Researcher: The target is a histidine kinase from Sulfitobacter, possibly just one domain. Its site is a helical surface mixing hydrophobic and acidic side chains, and the binder is a nanobody.

Target: MIDWLKINSLRDEIGKDDFPEVVEIFIEEVAEMISGLPPKGSRDTLGADLHALKGSALNLGFADFANLCQIGETRAANGDAAGIELEPILKCYEESKNAFLSGLENGKLT

Starting binder: QVQLQESGGGLVQPGGSLRLSCAASGTDSKLLYMGWYRQAPGKERELVASIIGDHVIFYAESVEGRFTISRDNVKNTLYLQMNSLKPEDTAMYYCRDRIRGSWGQGTQVTVSS

The predicted pose of the binder on its target:
């Protein structure tokens, strides 16, 4: 789900005054990458797109989302980009984002 | 109000190494969310590596395992260590402050025998 130890470490490194702006920009950039996925985008670049999303997911501790991105990236590397099921990946992202934002409000960070 | 100055580009043979530097200056140069981009002739500018703080790092698949991004907050400088260079790494390399949207002027990297 969410690796809150990683997120706390990031906040401690950046500083609590700057952390919200960095997180907001990061979430906006991830949302833009997601909006560029099929059907709007092409399955020809889907492997690279999932690689980028996996990196972003790991950076925020979205462990379940990162795992689904990795599975999709591996399928694309094996020539099966057409078989990648995007809806579970997108649902996992939305659930992870909502848990992350809720956790920020509910004191998961100290 | 952040100014970015890249350096360290040059001509190198395949398999060689280069280290790019990006010096940041200005009233609000904290290097909190930085990136290295590159643009090859006739291609769009692409993200190569990014860093949040010191440890939250992303690499494009084409450079992962070969390139290392880092920063030095004391010197206010962003680095890109490029190893095992290939001809396809030939491009103009830019650093960017991703919070402020500021770009450097670029430094040319040419990988050719």
């Amino acid at each position: 789900m969410i690796d809150w130890l990683k997120i706390n470490s990031l906040r401690d490194e950046i500083g609590k005054d700057d952390f919200p702006e960095v997180v907001e920009i990061f979430i906006e950039e991830v949302a833009e990458m997601i909006s560029g996925l099929p059907p709007k985008g092409s399955r020809d670049t889907l492997g690279a797109d999932l690689h980028a999303l996996k990196g972003s997911a790991l950076n925020l501790g979205f462990a379940d989302f990162a795992n689904l991105c990795q599975i999709g990236e591996t399928r694309a590397a094996n020539g099966d980009a057409a078989g990648i099921e995007l809806e579970p990946i997108l649902k996992c992202y939305e659930e992870s984002k909502n848990a992350f934002l809720s956790g920020l409000e509910n004191g998961k960070l100290t | 109000q952040v100014q970015l100055q890249e350096s360290g580009g040059g001509l190198v043979q395949p398999g060689g190494s280069l280290r790019l530097s990006c010096a940041a200056s200005g009233t609000d140069s904290k290097l909190l969310y930085m990136g290295w981009y590159r643009q090859a002739p006739g291609k769009e500018r692409e993200l190569v590596a990014s860093i949040i703080g010191d440890h939250v790092i992303f690499y494009a698949e084409s450079v992962e395992g070969r390139f290392t991004i880092s920063r030095d907050n004391v010197k206010n400088t962003l680095y890109l260590q490029m190893n095992s260079l290939k001809p396809e790494d030939t491009a103009m390399y830019y650093c960017r402050d991703r919070i402020r949207g500021s770009w450097g002027q670029g430094t040319q990297v040419t990988v050719s025998s």

Modeller: The structures are computed, so every binding effect is a prediction, not a measurement. Numbering runs sequentially along each chain, without an antibody scheme.

Researcher: Binder Y33 lies against target I25, F26 and E29, hydrogen-bonding to E29, while F58 touches target A52. After Y33K and F58Q, does the binder bind more or less avidly?

Modeller: Far less avidly, the prediction suggests, and no reliable pose emerges. Losing aromatic packing may be why, but the edits can't be separated.

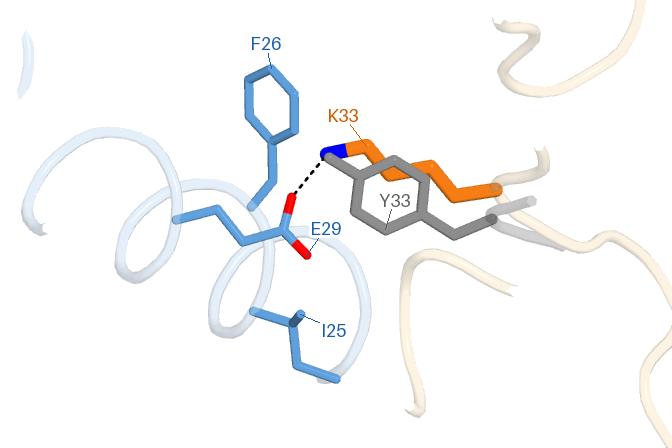
Y33K, with the old side chain gray, the new one orange, and target I25, F26 and E29 blue. These views use one predicted model apiece and draw its polar contacts as dashes; the text goes by what most predictions agree on, which may be fewer bonds.

Researcher: Binder R98 forms a salt bridge with target E29. Would R98K, plus F58R beside target A52, change binding?

Modeller: Yes, it is predicted to weaken. The pose is too uncertain to show why.

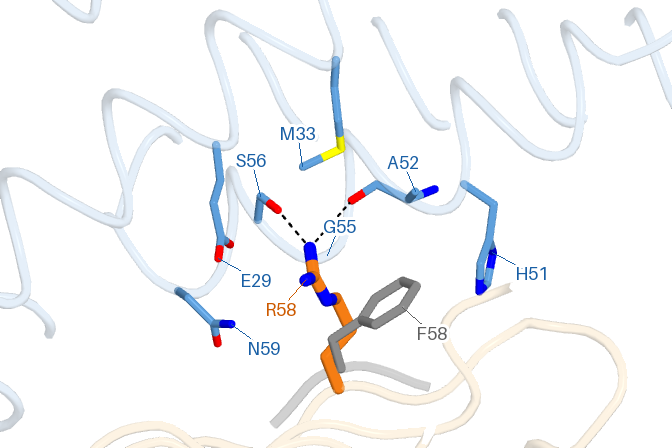
F58R, with target H51, A52, G55 and S56.

Researcher: Binder G53 grazes target E13. Does G53N compromise binding alongside Y33R, which replaces the ring on target I25 and F26?

Modeller: Yes, severely in the prediction, leaving no dependable pose. A positive charge near target E29 may be no substitute for tyrosine's packing.

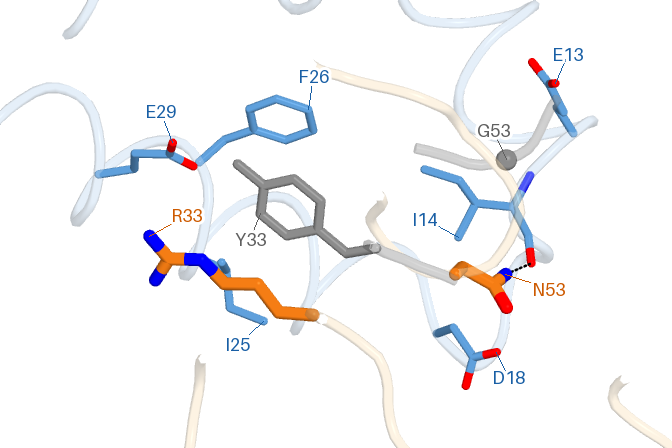
Y33R and G53N, with target E13, I25, F26 and E29.

Researcher: Binder H55 hydrogen-bonds to target E13, and V56 touches target L10 and N59. If I introduce H55S and V56I, does binding go down?

Modeller: No, predicted binding holds steady, so the starting design remains the current lead. I56 keeps valine's contacts and S55 hardly reaches target E13, suggesting that hydrogen bond is dispensable.

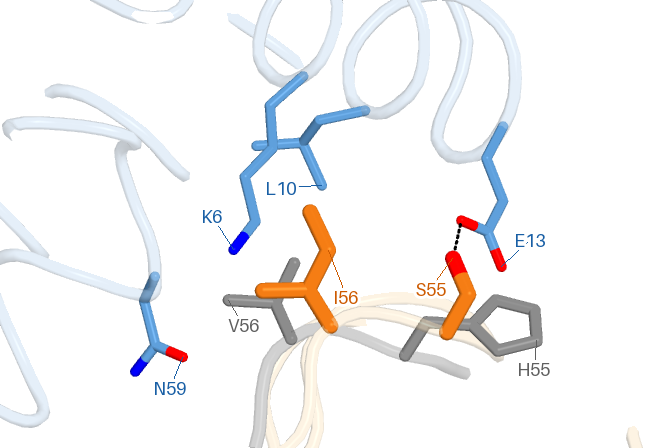
H55S and V56I, with target K6, L10, E13 and N59.

Researcher: After F58L, beside target A52, and R98K, at the bridge to target E29, is binding more or less avid?

Modeller: More avid, as modelled, and this becomes the current lead. L58 settles against target G55 and S56, and K98 keeps the bridge, though binder R100 loses its own to target E21. The F58R design also carried K98, so leucine outdoes arginine here, probably by fitting against these small residues without burying a charge.

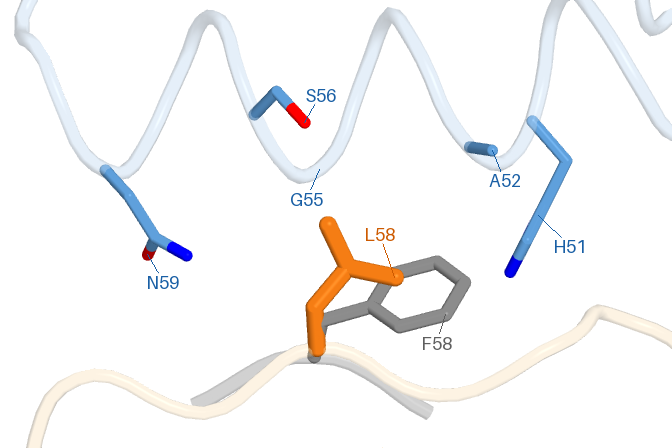
F58L, with target A52, G55 and S56.

Researcher: Would Y33Q and H55A alter binding? They replace the ring on target I25 and F26 and the histidine bonded to target E13.

Modeller: Yes, it is predicted to be far weaker, with no trustworthy pose. Since an earlier design tolerated losing H55, I suspect the missing tyrosine.

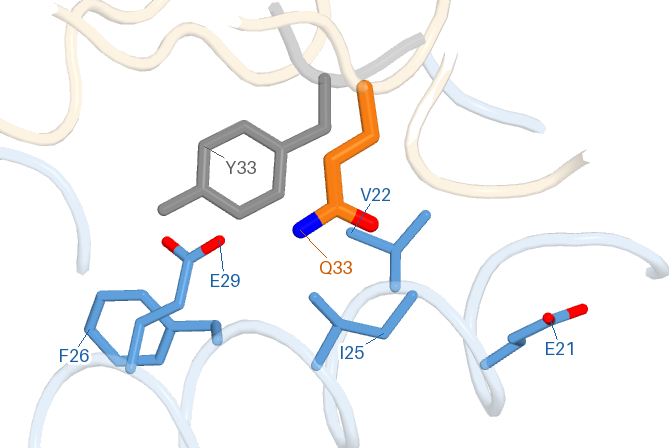
Y33Q, with target I25, F26 and E29.

Researcher: Binder I99 rests on target V22 and I25. Does I99V, with G53R beside target E13, compromise binding?

Modeller: Yes, the computed loss is large, and the pose is unresolved. Arginine might crowd the interface, or valine might cover too little hydrophobic surface.

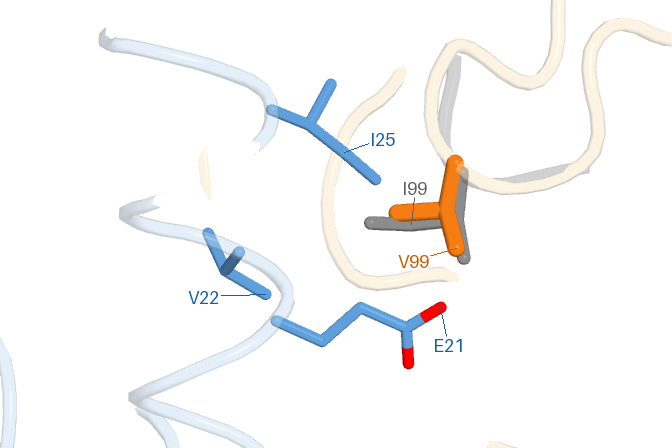
I99V laid onto the earlier design's pose, with target E21, V22 and I25.

Researcher: Binder I52 contacts target L10, V22 and F26, and L58 meets target G55 and S56. With I52L and L58V, does binding go down?

Modeller: Yes, predicted binding drops. L52 trades target L10 for I14, and V58 retains only target S56. Valine may be too short, though either edit could be responsible.

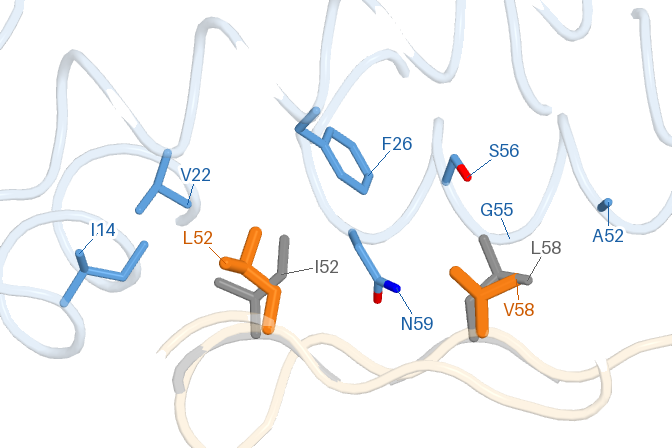
I52L and L58V, with target I14, V22, F26 and S56.

Researcher: Binder I57's backbone hydrogen-bonds to target N59. After I57N, with I52V against target L10, V22 and F26, is binding tighter or looser?

Modeller: Apparently neither in the prediction, so the current lead stays. V52 touches target L10, F26 and N59, while N57 touches target F26 and bonds to N59 and the S56 backbone. Binder V56 loses its packing, perhaps offsetting those gains.

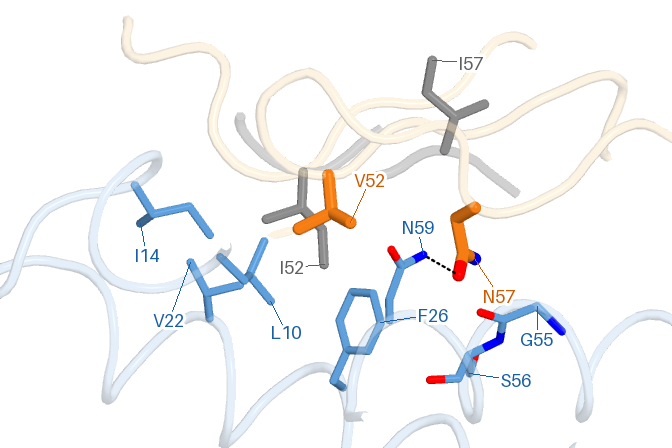
I52V and I57N, with target L10, F26, S56 and N59.

Researcher: Would I52M and I57R, starting from those same contacts, bind any differently?

Modeller: No, essentially the same as modelled, and neither is kept. M52 adds target I14, and R57 preserves the bond to target N59. That bond uses the binder's backbone, which may explain the tolerance at 57.

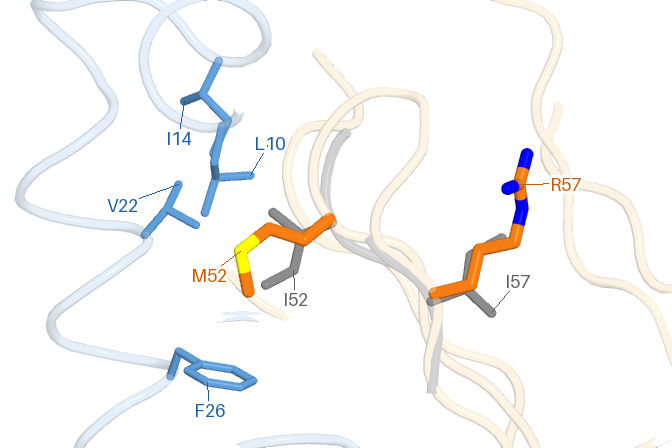
I52M and I57R, with target L10, I14, V22 and F26.

Researcher: Binder L58 covers target G55 and S56, and I99 covers target V22 and I25. Do L58Q and I99S compromise binding?

Modeller: Yes, predicted binding falls sharply. Q58 bonds to target A52's backbone, S99 only brushes target E21 and I25, and binder I57 loses its bond to target N59. Polar groups probably can't replace the lost hydrophobic packing.

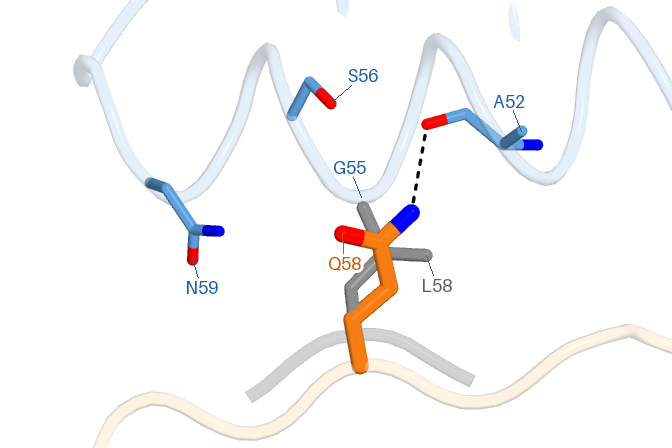
L58Q, with target A52, G55, S56 and N59.

Researcher: Binder D54 makes a backbone hydrogen bond with target E13 despite their like charges, and K98 pairs with target E29. If I introduce D54E and K98S, does binding fall?

Modeller: No, it is expected to hold, and the current lead is unchanged. E54 keeps the backbone bond and S98 hydrogen-bonds to target E29, so a charge at 98 seems optional.

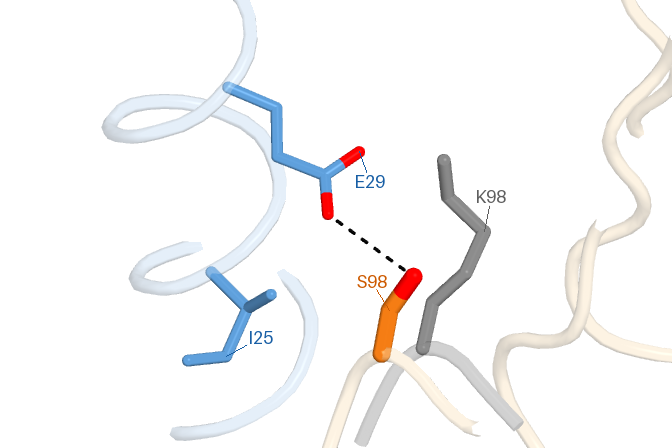
K98S, with target I25 and E29.

Researcher: Binder V56 sits on target L10 and N59, and I99 on target V22 and I25. After V56A and I99M, is binding more or less avid?

Modeller: Far more avid by prediction, making this the current lead. A56 keeps only target N59, while M99 spans target E21, V22 and I25. Long, flexible methionine may follow the helix surface better, though alanine could also contribute.

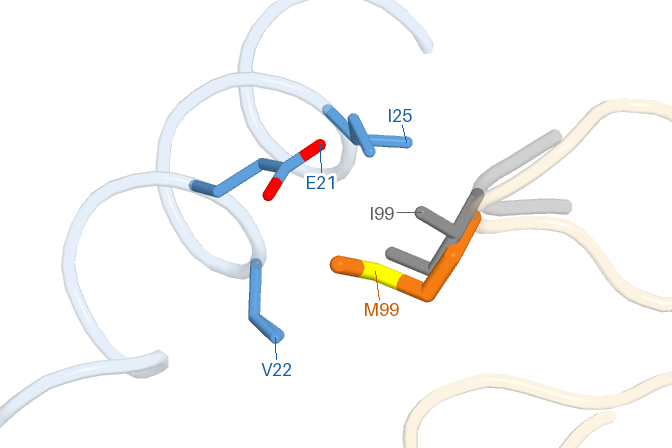
I99M, with target E21, V22 and I25.

Researcher: Binder I52 now touches target L10, I14 and F26, and L58 touches target A52, G55 and S56. Would I52F and L58F change binding?

Modeller: Yes, modelled binding is much weaker. F52 meets target V22 and F26, and F58 shifts to target H51 and A52. Rigid rings may fit poorly where the aliphatic chains sat.

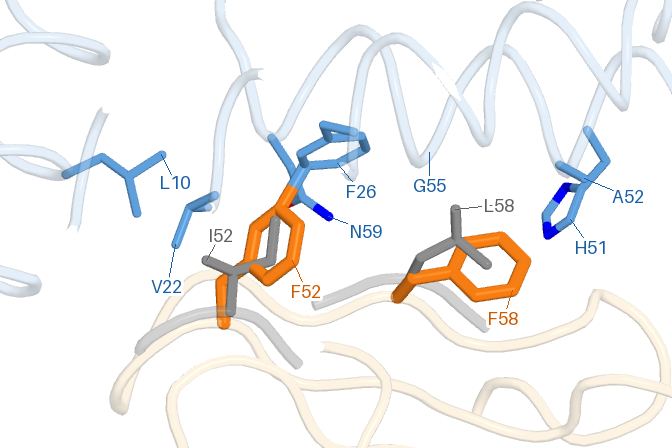
I52F and L58F, with target V22, F26, H51 and A52.

Researcher: Binder D28 has no lasting target contact. Does D28G, with L58N over target A52, G55 and S56, compromise binding?

Modeller: Yes, heavily in the prediction. G28 still makes no stable contact, N58 hydrogen-bonds to target S56, and binder H55 and A56 lose packing. Losing leucine's nonpolar contact is the likelier cause, although glycine could loosen its loop.

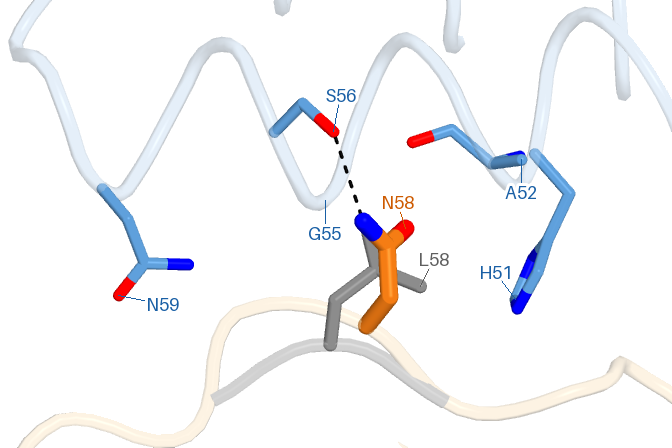
L58N, with target A52, G55 and S56.

Researcher: If I introduce L58Y on that same patch, and K98N at the bridge to target E29, does binding go down?

Modeller: Yes, computed binding drops steeply. Y58 lies on target H51, A52 and G55, binder E64 loses its bond to target H51, and N98 scarcely reaches target I25 and E29. Both the ring's bulk and the lost bridge may matter.

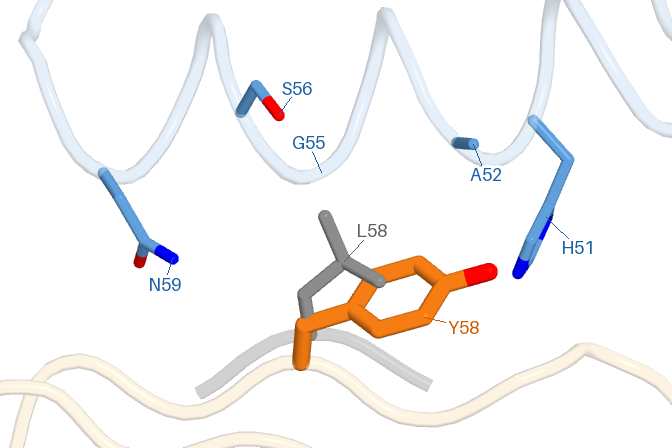
L58Y, with target H51, A52 and G55.

Researcher: Binder G53 skims target E13, and G101 has no consistent partner. After G53T and G101K, is binding more or less avid?

Modeller: More avid, the prediction says, and both edits are kept. T53 nestles against target E13 and hydrogen-bonds to it, while K101 forms a salt bridge with target E28. Together these seem to outweigh lost contacts between binder L32, I52 and D54 and target I14, L10 and E13, respectively.

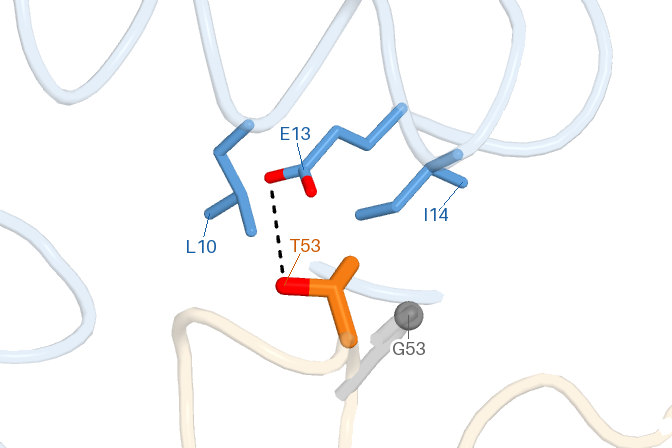
G53T, with target L10, E13 and I14.

Researcher: Which design is best overall?

Modeller: The one carrying G53T, V56A, F58L, R98K, I99M and G101K. It is predicted to bind far better than the start, with a confidently modelled interface.

Final binder: QVQLQESGGGLVQPGGSLRLSCAASGTDSKLLYMGWYRQAPGKERELVASIITDHAILYAESVEGRFTISRDNVKNTLYLQMNSLKPEDTAMYYCRDKMRKSWGQGTQVTVSS

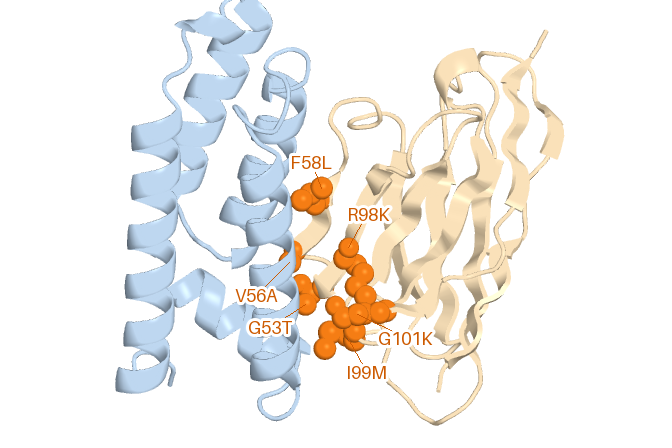
The final complex, with the target pale blue, the binder pale orange, and side chains changed from the start as orange spheres.

Researcher: What does this target want from a binder?

Modeller: The predictions favor hydrophobic packing bordered by partners for the target's acids. On the binder, that means tyrosine at 33 against target I25, F26 and E29, an aliphatic chain at 52 against target F26, leucine at 58 over target A52, G55 and S56, and methionine at 99 along target E21, V22 and I25.

Around these, they favor alanine at 56, threonine at 53 for target E13, and lysine at 101 for target E28, with a salt bridge or hydrogen bond from 98 to target E29. The gains came from paired edits, so individual credit is uncertain. Binder positions 55 and 57 look more tolerant.

The predictions argue against replacing binder Y33 with a charged or amide side chain, shrinking 99, putting a ring at 52, or exchanging L58 for something polar, shorter or aromatic.